Fitting a helical minibinder to a NIPSNAP family protein

A surface that mixes hydrocarbon with charge poses a chemical problem: a partner must cover the nonpolar patches while compensating the polar groups it strips of water. The target here, a NIPSNAP family protein from Actinomycetota (possibly a single domain of it), presented such a surface across strands, helices and a loop. Every structure and every verdict on binding below came from computation, with no experimental measurement behind it.

Target sequence: MLLCGKILSTDRREMTAQLRRYEVEAGEIDRLVEWFPTIAAVRDQYGFTIEAAYADTENSEFVWIVSYPGDIEAFEAAVADYNDSPERAAAFDGFNSPVTKMHLSYVAKAL

Starting 80-residue minibinder: QLLSKEEAKRRVKRVIIKHIGENRAALEQAEEFFAKDNSTQRSLAQFLDILAAYVPDPKEWKELRRAIREIFDRAFGNAA

Computed backbone of the complex, before any changes:
């Protein structure tokens, strides 16, 4: 029975995925990597899935993909709740972000 | 009352300085936001998502978000 979850035998579920590409201050990417699991746990608590997360140390960039069930409207509503959350605030407490620029876009799986 | 794009940019930068400080990364991203044709609710939502990363205090974040939404509405739409 399918009451407990999204069990679809052959159908693709509607998911919204956002690519987040961060330019990071030189010498700071390891610190961002060490911190990232903390914020990833909060994303998970708020219903997001972390699809991938990679440090590009050669170019000092951090690239990750986060997804949420539903369309872009649902994704953006979830982001608003997450951004307002005390758990997110706690994760950022004492973290001086080394991110110098962010590139955000909605993406689709190619595979 | 509508604001010009240049006046809206100036006001957004003042809000950033008030709540974040003279943060080069946040101010440069505001400059880029207004340099593009970013007049949609989606473009605003992405801009706010970017700024959230520089405002860890939730009270400051909520105040900044409200202020920027108000400026955006006056620049590209009507205040609700």

Each step applied mutations to the baseline, the best design up to that point, and was compared with it. All mutations were in the binder.

The first step, A25H+D49V, was predicted to destabilize the complex severely. In the binder, A25 of helix 2 had rested against target T100, while D49 of helix 3 had formed a salt bridge with target R20 and touched V79 and L104. Valine could offer hydrocarbon but no charge for the arginine. The variant had no reliable placement, so its contacts were unknown.

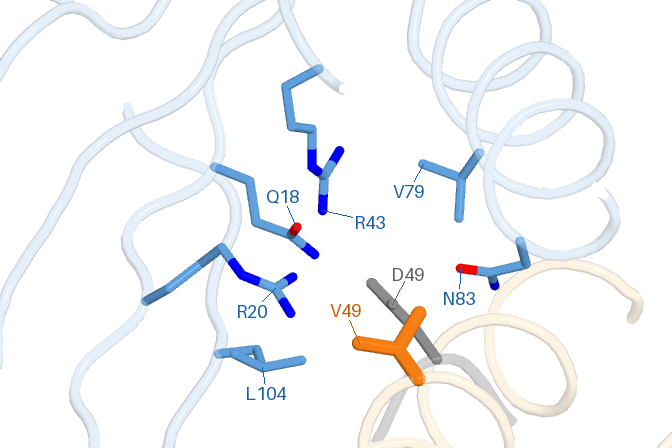
D49V near target R20, V79 and L104, with the old side chain gray, the new one orange and target residues blue. Only one of the repeated predictions is pictured each time, with dashes for its possible hydrogen bonds; the discussion ignores those that don't recur across predictions.

A25R+D49P was far inferior by the score, and its pose was also uncertain. Proline removed the carboxylate facing target R20 and the backbone NH that a helix needs, while arginine brought bulk beside target T100. Either could have been responsible.

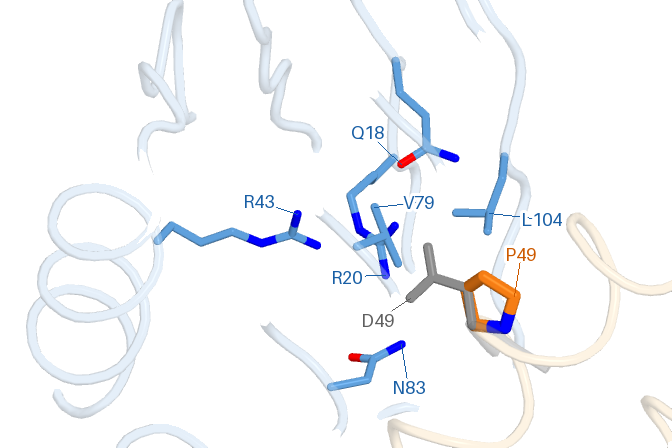
D49P, laid onto the baseline pose, near target R20, V79 and L104.

D49N+P58N was predicted to weaken binding. Asparagine kept the shape of aspartate without its charge, suggesting that shape alone might not satisfy target R20. However, the binder also gave up the helix 4 proline that had met target A89, and no dependable pose emerged.

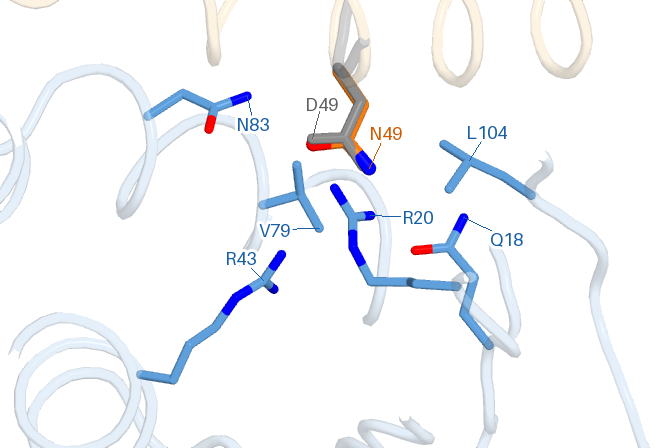
D49N beside target R20, V79 and L104.

A45E+D49A+I50K, all in helix 3, was predicted to be highly damaging. Binder A45 had only grazed target E76, whereas I50 had lain against target M102 and L104. The model could not place the variant, but plausible costs included an acid near an acid, the missing salt bridge and a charge on a nonpolar patch.

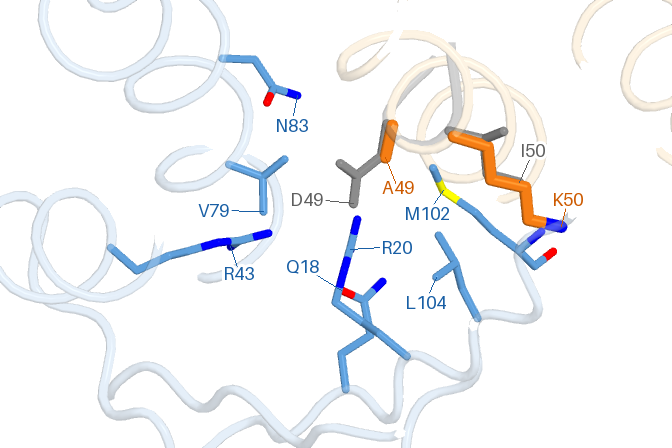
D49A and I50K, laid onto the baseline pose, near target R20, M102 and L104.

With D49T+A53D+P56F, the binder was predicted to bind much more weakly, and its position was unresolved. Besides losing the partner for target R20, it put a short acid where A53 had touched target M102, and a large ring where the loop residue P56 had met target F92. Their separate effects could not be judged.

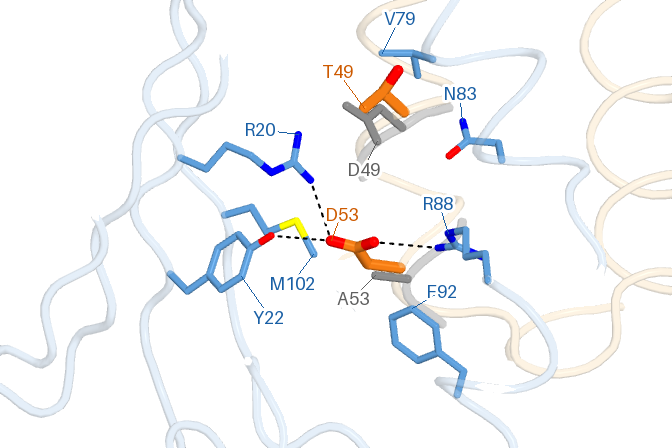
A53D and D49T among target R20, Y22, F92 and M102.

Y54G+R65K was predicted to destabilize the complex greatly. Binder Y54 had hydrogen-bonded to the backbone of target V99 and leaned on M102, while R65, in helix 4, had paired with target D84. Lysine kept the positive charge, so glycine, which removed the side chain and favors helices poorly, seemed the likelier cause, although no trustworthy pose confirmed this.

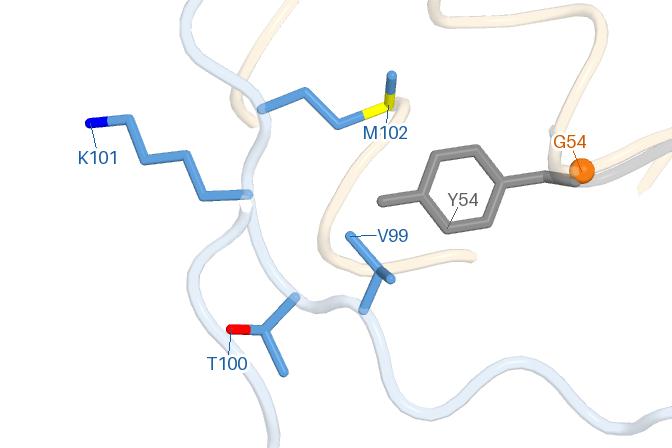
Y54G beside target V99, T100, K101 and M102.

A25Q+P56K proved inferior by the score. Binder Q25 still touched target T100, and K56 traded contact with target F92 for a hydrogen bond to the backbone of F95. Elsewhere, binder Q29 lost its contact with target K101 and its bond to the M102 backbone, and binder Y54 lost its bond to target V99. These losses apparently outweighed the gain.

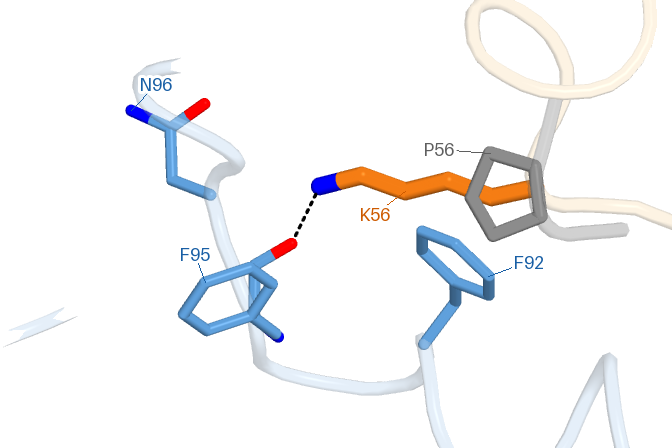
P56K near target F92, F95 and N96.

Y54K+P56A was predicted to bind more weakly and could not be positioned with confidence. A flexible lysine was probably a poor substitute for the rigid phenol that had reached the target V99 backbone, though the binder proline facing target F92 was replaced too.

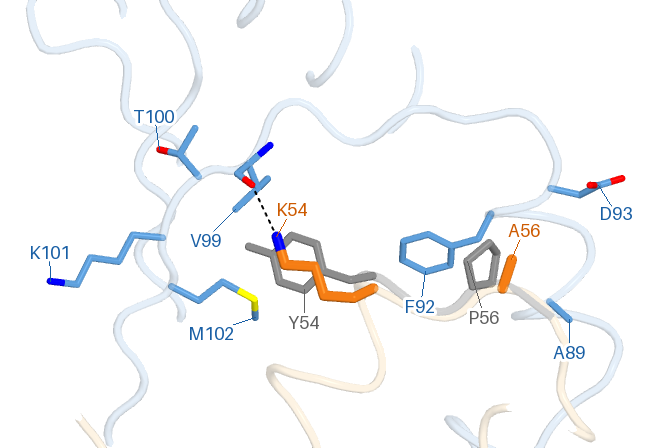
Y54K and P56A near target F92, V99 and M102.

A52L+V55A was predicted to weaken binding sharply. Binder A52, in helix 3, had sat against target N83 with its backbone hydrogen-bonded to R88, an arginine that the binder's loop residue V55 only brushed. Leucine may have crowded this close approach, but the pose was too uncertain to tell.

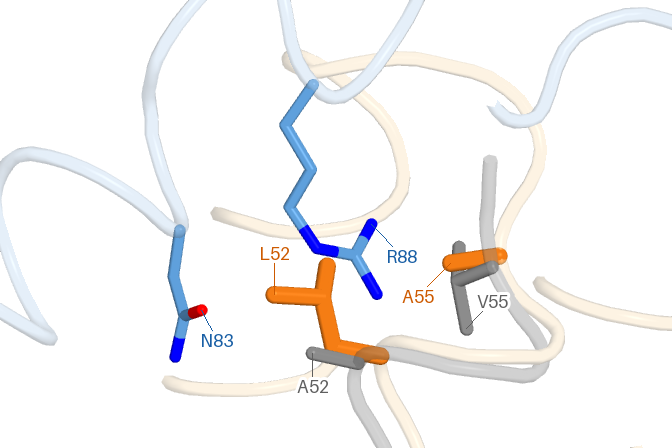
A52L and V55A beside target N83 and R88.

A53Q+V55Y+R65E was predicted to stabilize the complex greatly and became the baseline. Where alanine had met only target M102, glutamine reached F92, S97 and V99 as well and hydrogen-bonded to S97. Binder Y55 bonded to the backbone of target N83. These additions apparently outweighed placing binder E65 near the like charge of target D84, and the loss of contacts from binder D49, A52 and Y54 to target V79, N83 and M102, respectively. Filling the space at position 53 was an attractive explanation, though not an isolated one.

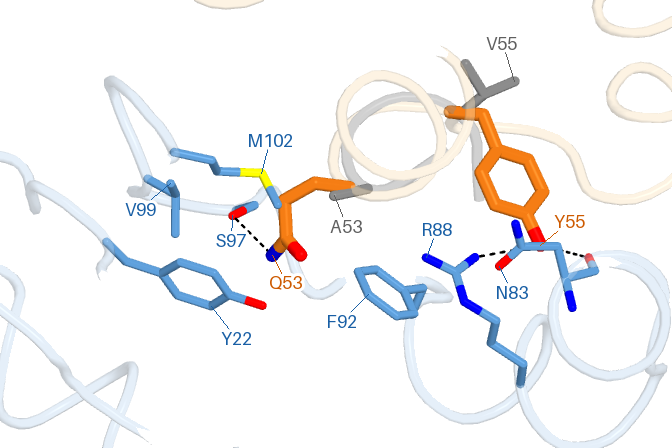
A53Q and V55Y among target N83, R88, F92, S97, V99 and M102.

E32Q+Q46E was far inferior by the score and lacked a credible pose. Binder E32, in helix 2, had formed a salt bridge with target K101, which a neutral amide could not reproduce. Binder Q46, in helix 3, had skimmed target Q18, L104, S105 and Y106, where a new charge may have been costly to desolvate.

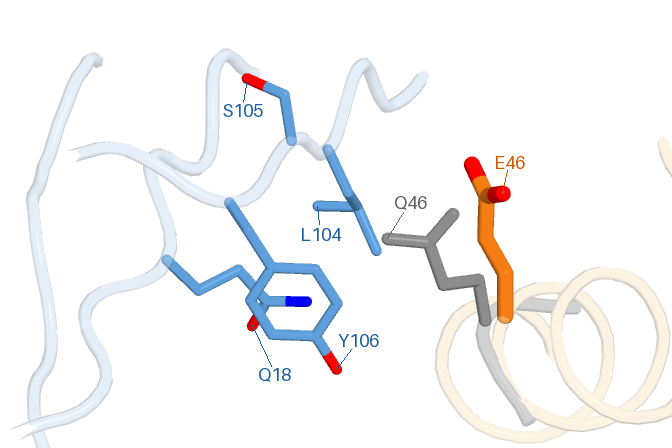
Q46E near target Q18, L104, S105 and Y106.

D49E+Y54H was predicted to be severely damaging. Yet binder E49 kept the salt bridge to target R20 and the contact with L104, while adding a salt bridge to R43, a hydrogen bond to Q18 and contact with V79. Binder Q46 also settled against target L104. The shorter H54, however, lost tyrosine's bond to the target V99 backbone. That loss may have dominated, although the contacts alone did not explain so large a decline.

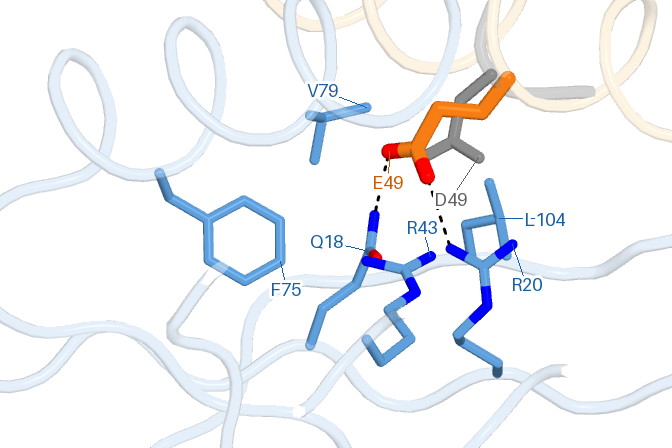
D49E among target Q18, R20, R43, V79 and L104.

Q53E+E65R was predicted to strengthen binding, and both mutations were carried forward. Binder E53 retained glutamine's contacts, including the bond to target S97. Restoring R65 turned a like-charge encounter with target D84 into a salt bridge, and binder W61 gained a hydrogen bond to that aspartate. Charge complementarity was the simplest reading of the gain.

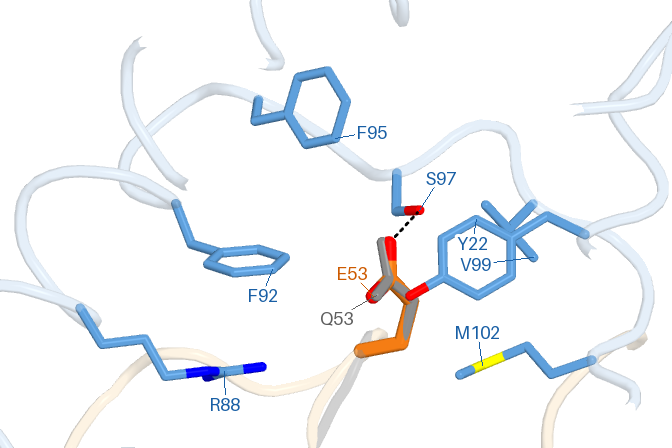
Q53E among target F92, S97, V99 and M102.

A25S+I50Y was predicted to bind far more weakly, with no settled pose. Serine was a modest change beside target T100. Tyrosine, larger and more polar than isoleucine, may have fitted poorly over target M102 and L104.

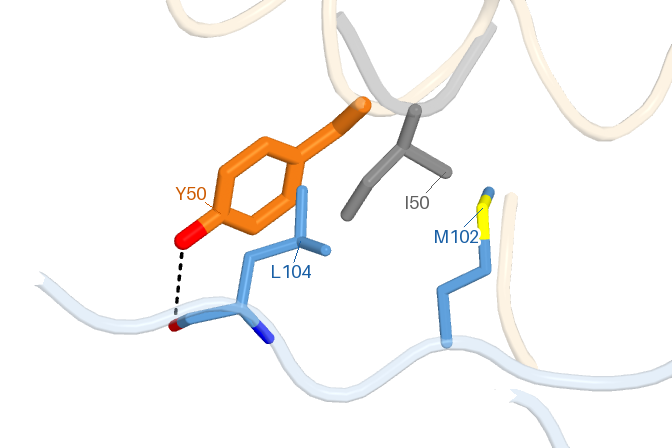
I50Y beside target M102 and L104.

Y55V+P56A was predicted to be advantageous and gave the new baseline. Binder Y55 had by then been only grazing target R88, whereas the restored valine hydrogen-bonded to it through the backbone. Binder A56 preserved the contact with target F92, and binder E32 drew against target K101. Smaller residues may have let the loop seat better.

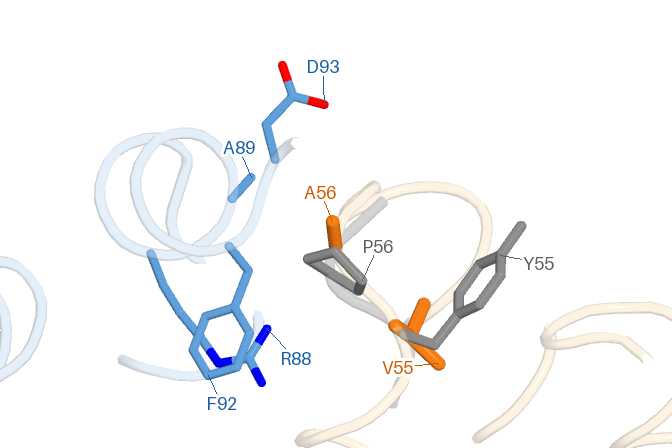
P56A and Y55V near target R88, A89, F92 and D93.

E53R+A56N was predicted to destabilize the complex strongly, leaving no reliable placement. Arginine may have been too long for the space glutamate had filled, or repelled by nearby target R20 and R88. Asparagine also put a polar group where alanine had met target F92.

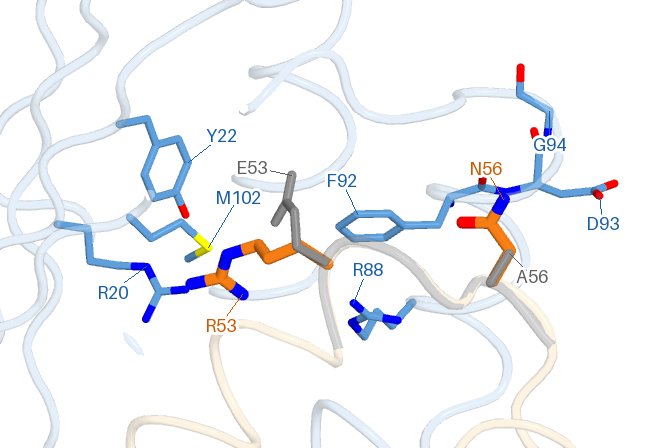
E53R and A56N, laid onto the baseline pose, near target R20, R88, F92 and M102.

N38E+Y54G was far inferior by the score. Binder loop position 38 made no lasting target contact before or after, so suspicion fell on glycine, which lost the bond to the target V99 backbone. Binder E53 exchanged its bond to target S97 for interactions with R20 and Y22, and binder A52 regained target N83, but binder Q29 and E32 no longer nestled against target K101. The tyrosine had perhaps held this edge in register.

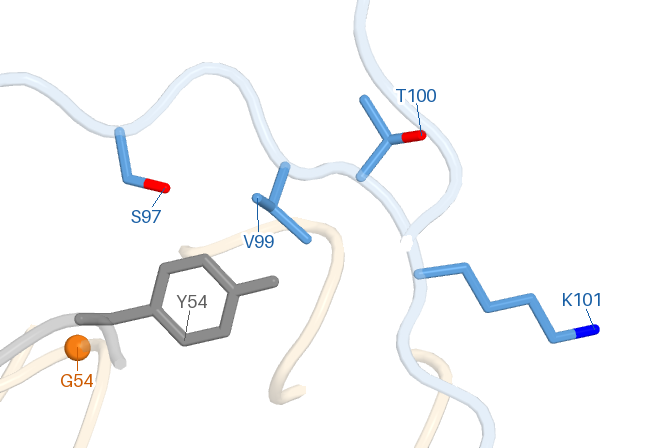
Y54G near target S97, V99, T100 and K101.

The best design was therefore the one produced by Y55V+P56A. It differed from the start only by A53E+P56A, had a confidently modelled interface and was predicted to bind much more tightly.

Final sequence: QLLSKEEAKRRVKRVIIKHIGENRAALEQAEEFFAKDNSTQRSLAQFLDILAEYVADPKEWKELRRAIREIFDRAFGNAA

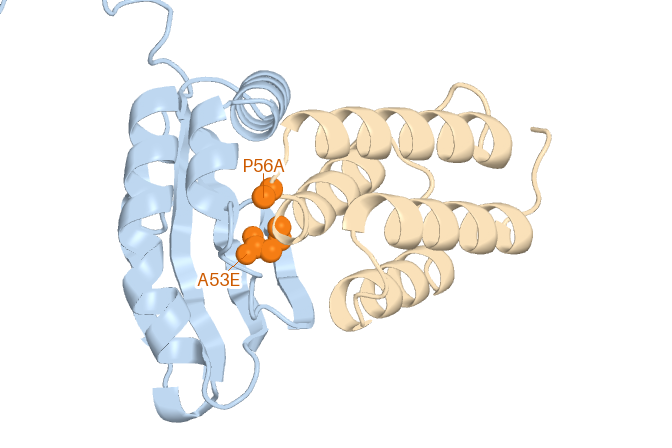
The final complex, with the target pale blue, the binder pale orange and side chains that differ from the start as orange spheres.

For this target, the predictions favored a binder with glutamate or glutamine at 53, long enough to lie across target F92, V99 and M102 and bond to S97, and tyrosine at 54 to reach the target V99 backbone. They favored complementary charges: binder D49 opposite target R20, binder E32 opposite target K101, and binder R65, with W61 alongside, at target D84. Compact nonpolar residues suited the closer approaches, with isoleucine at 50 over target M102, alanine at 25, 52 and 56, and valine at 55.

The predictions disfavored variants that neutralized binder 32 or 49, replaced Y54, enlarged 25 or 52, put lysine or tyrosine at 50, or put aspartate or arginine at 53. Because mutations always came in combination, each of these preferences remained an inference.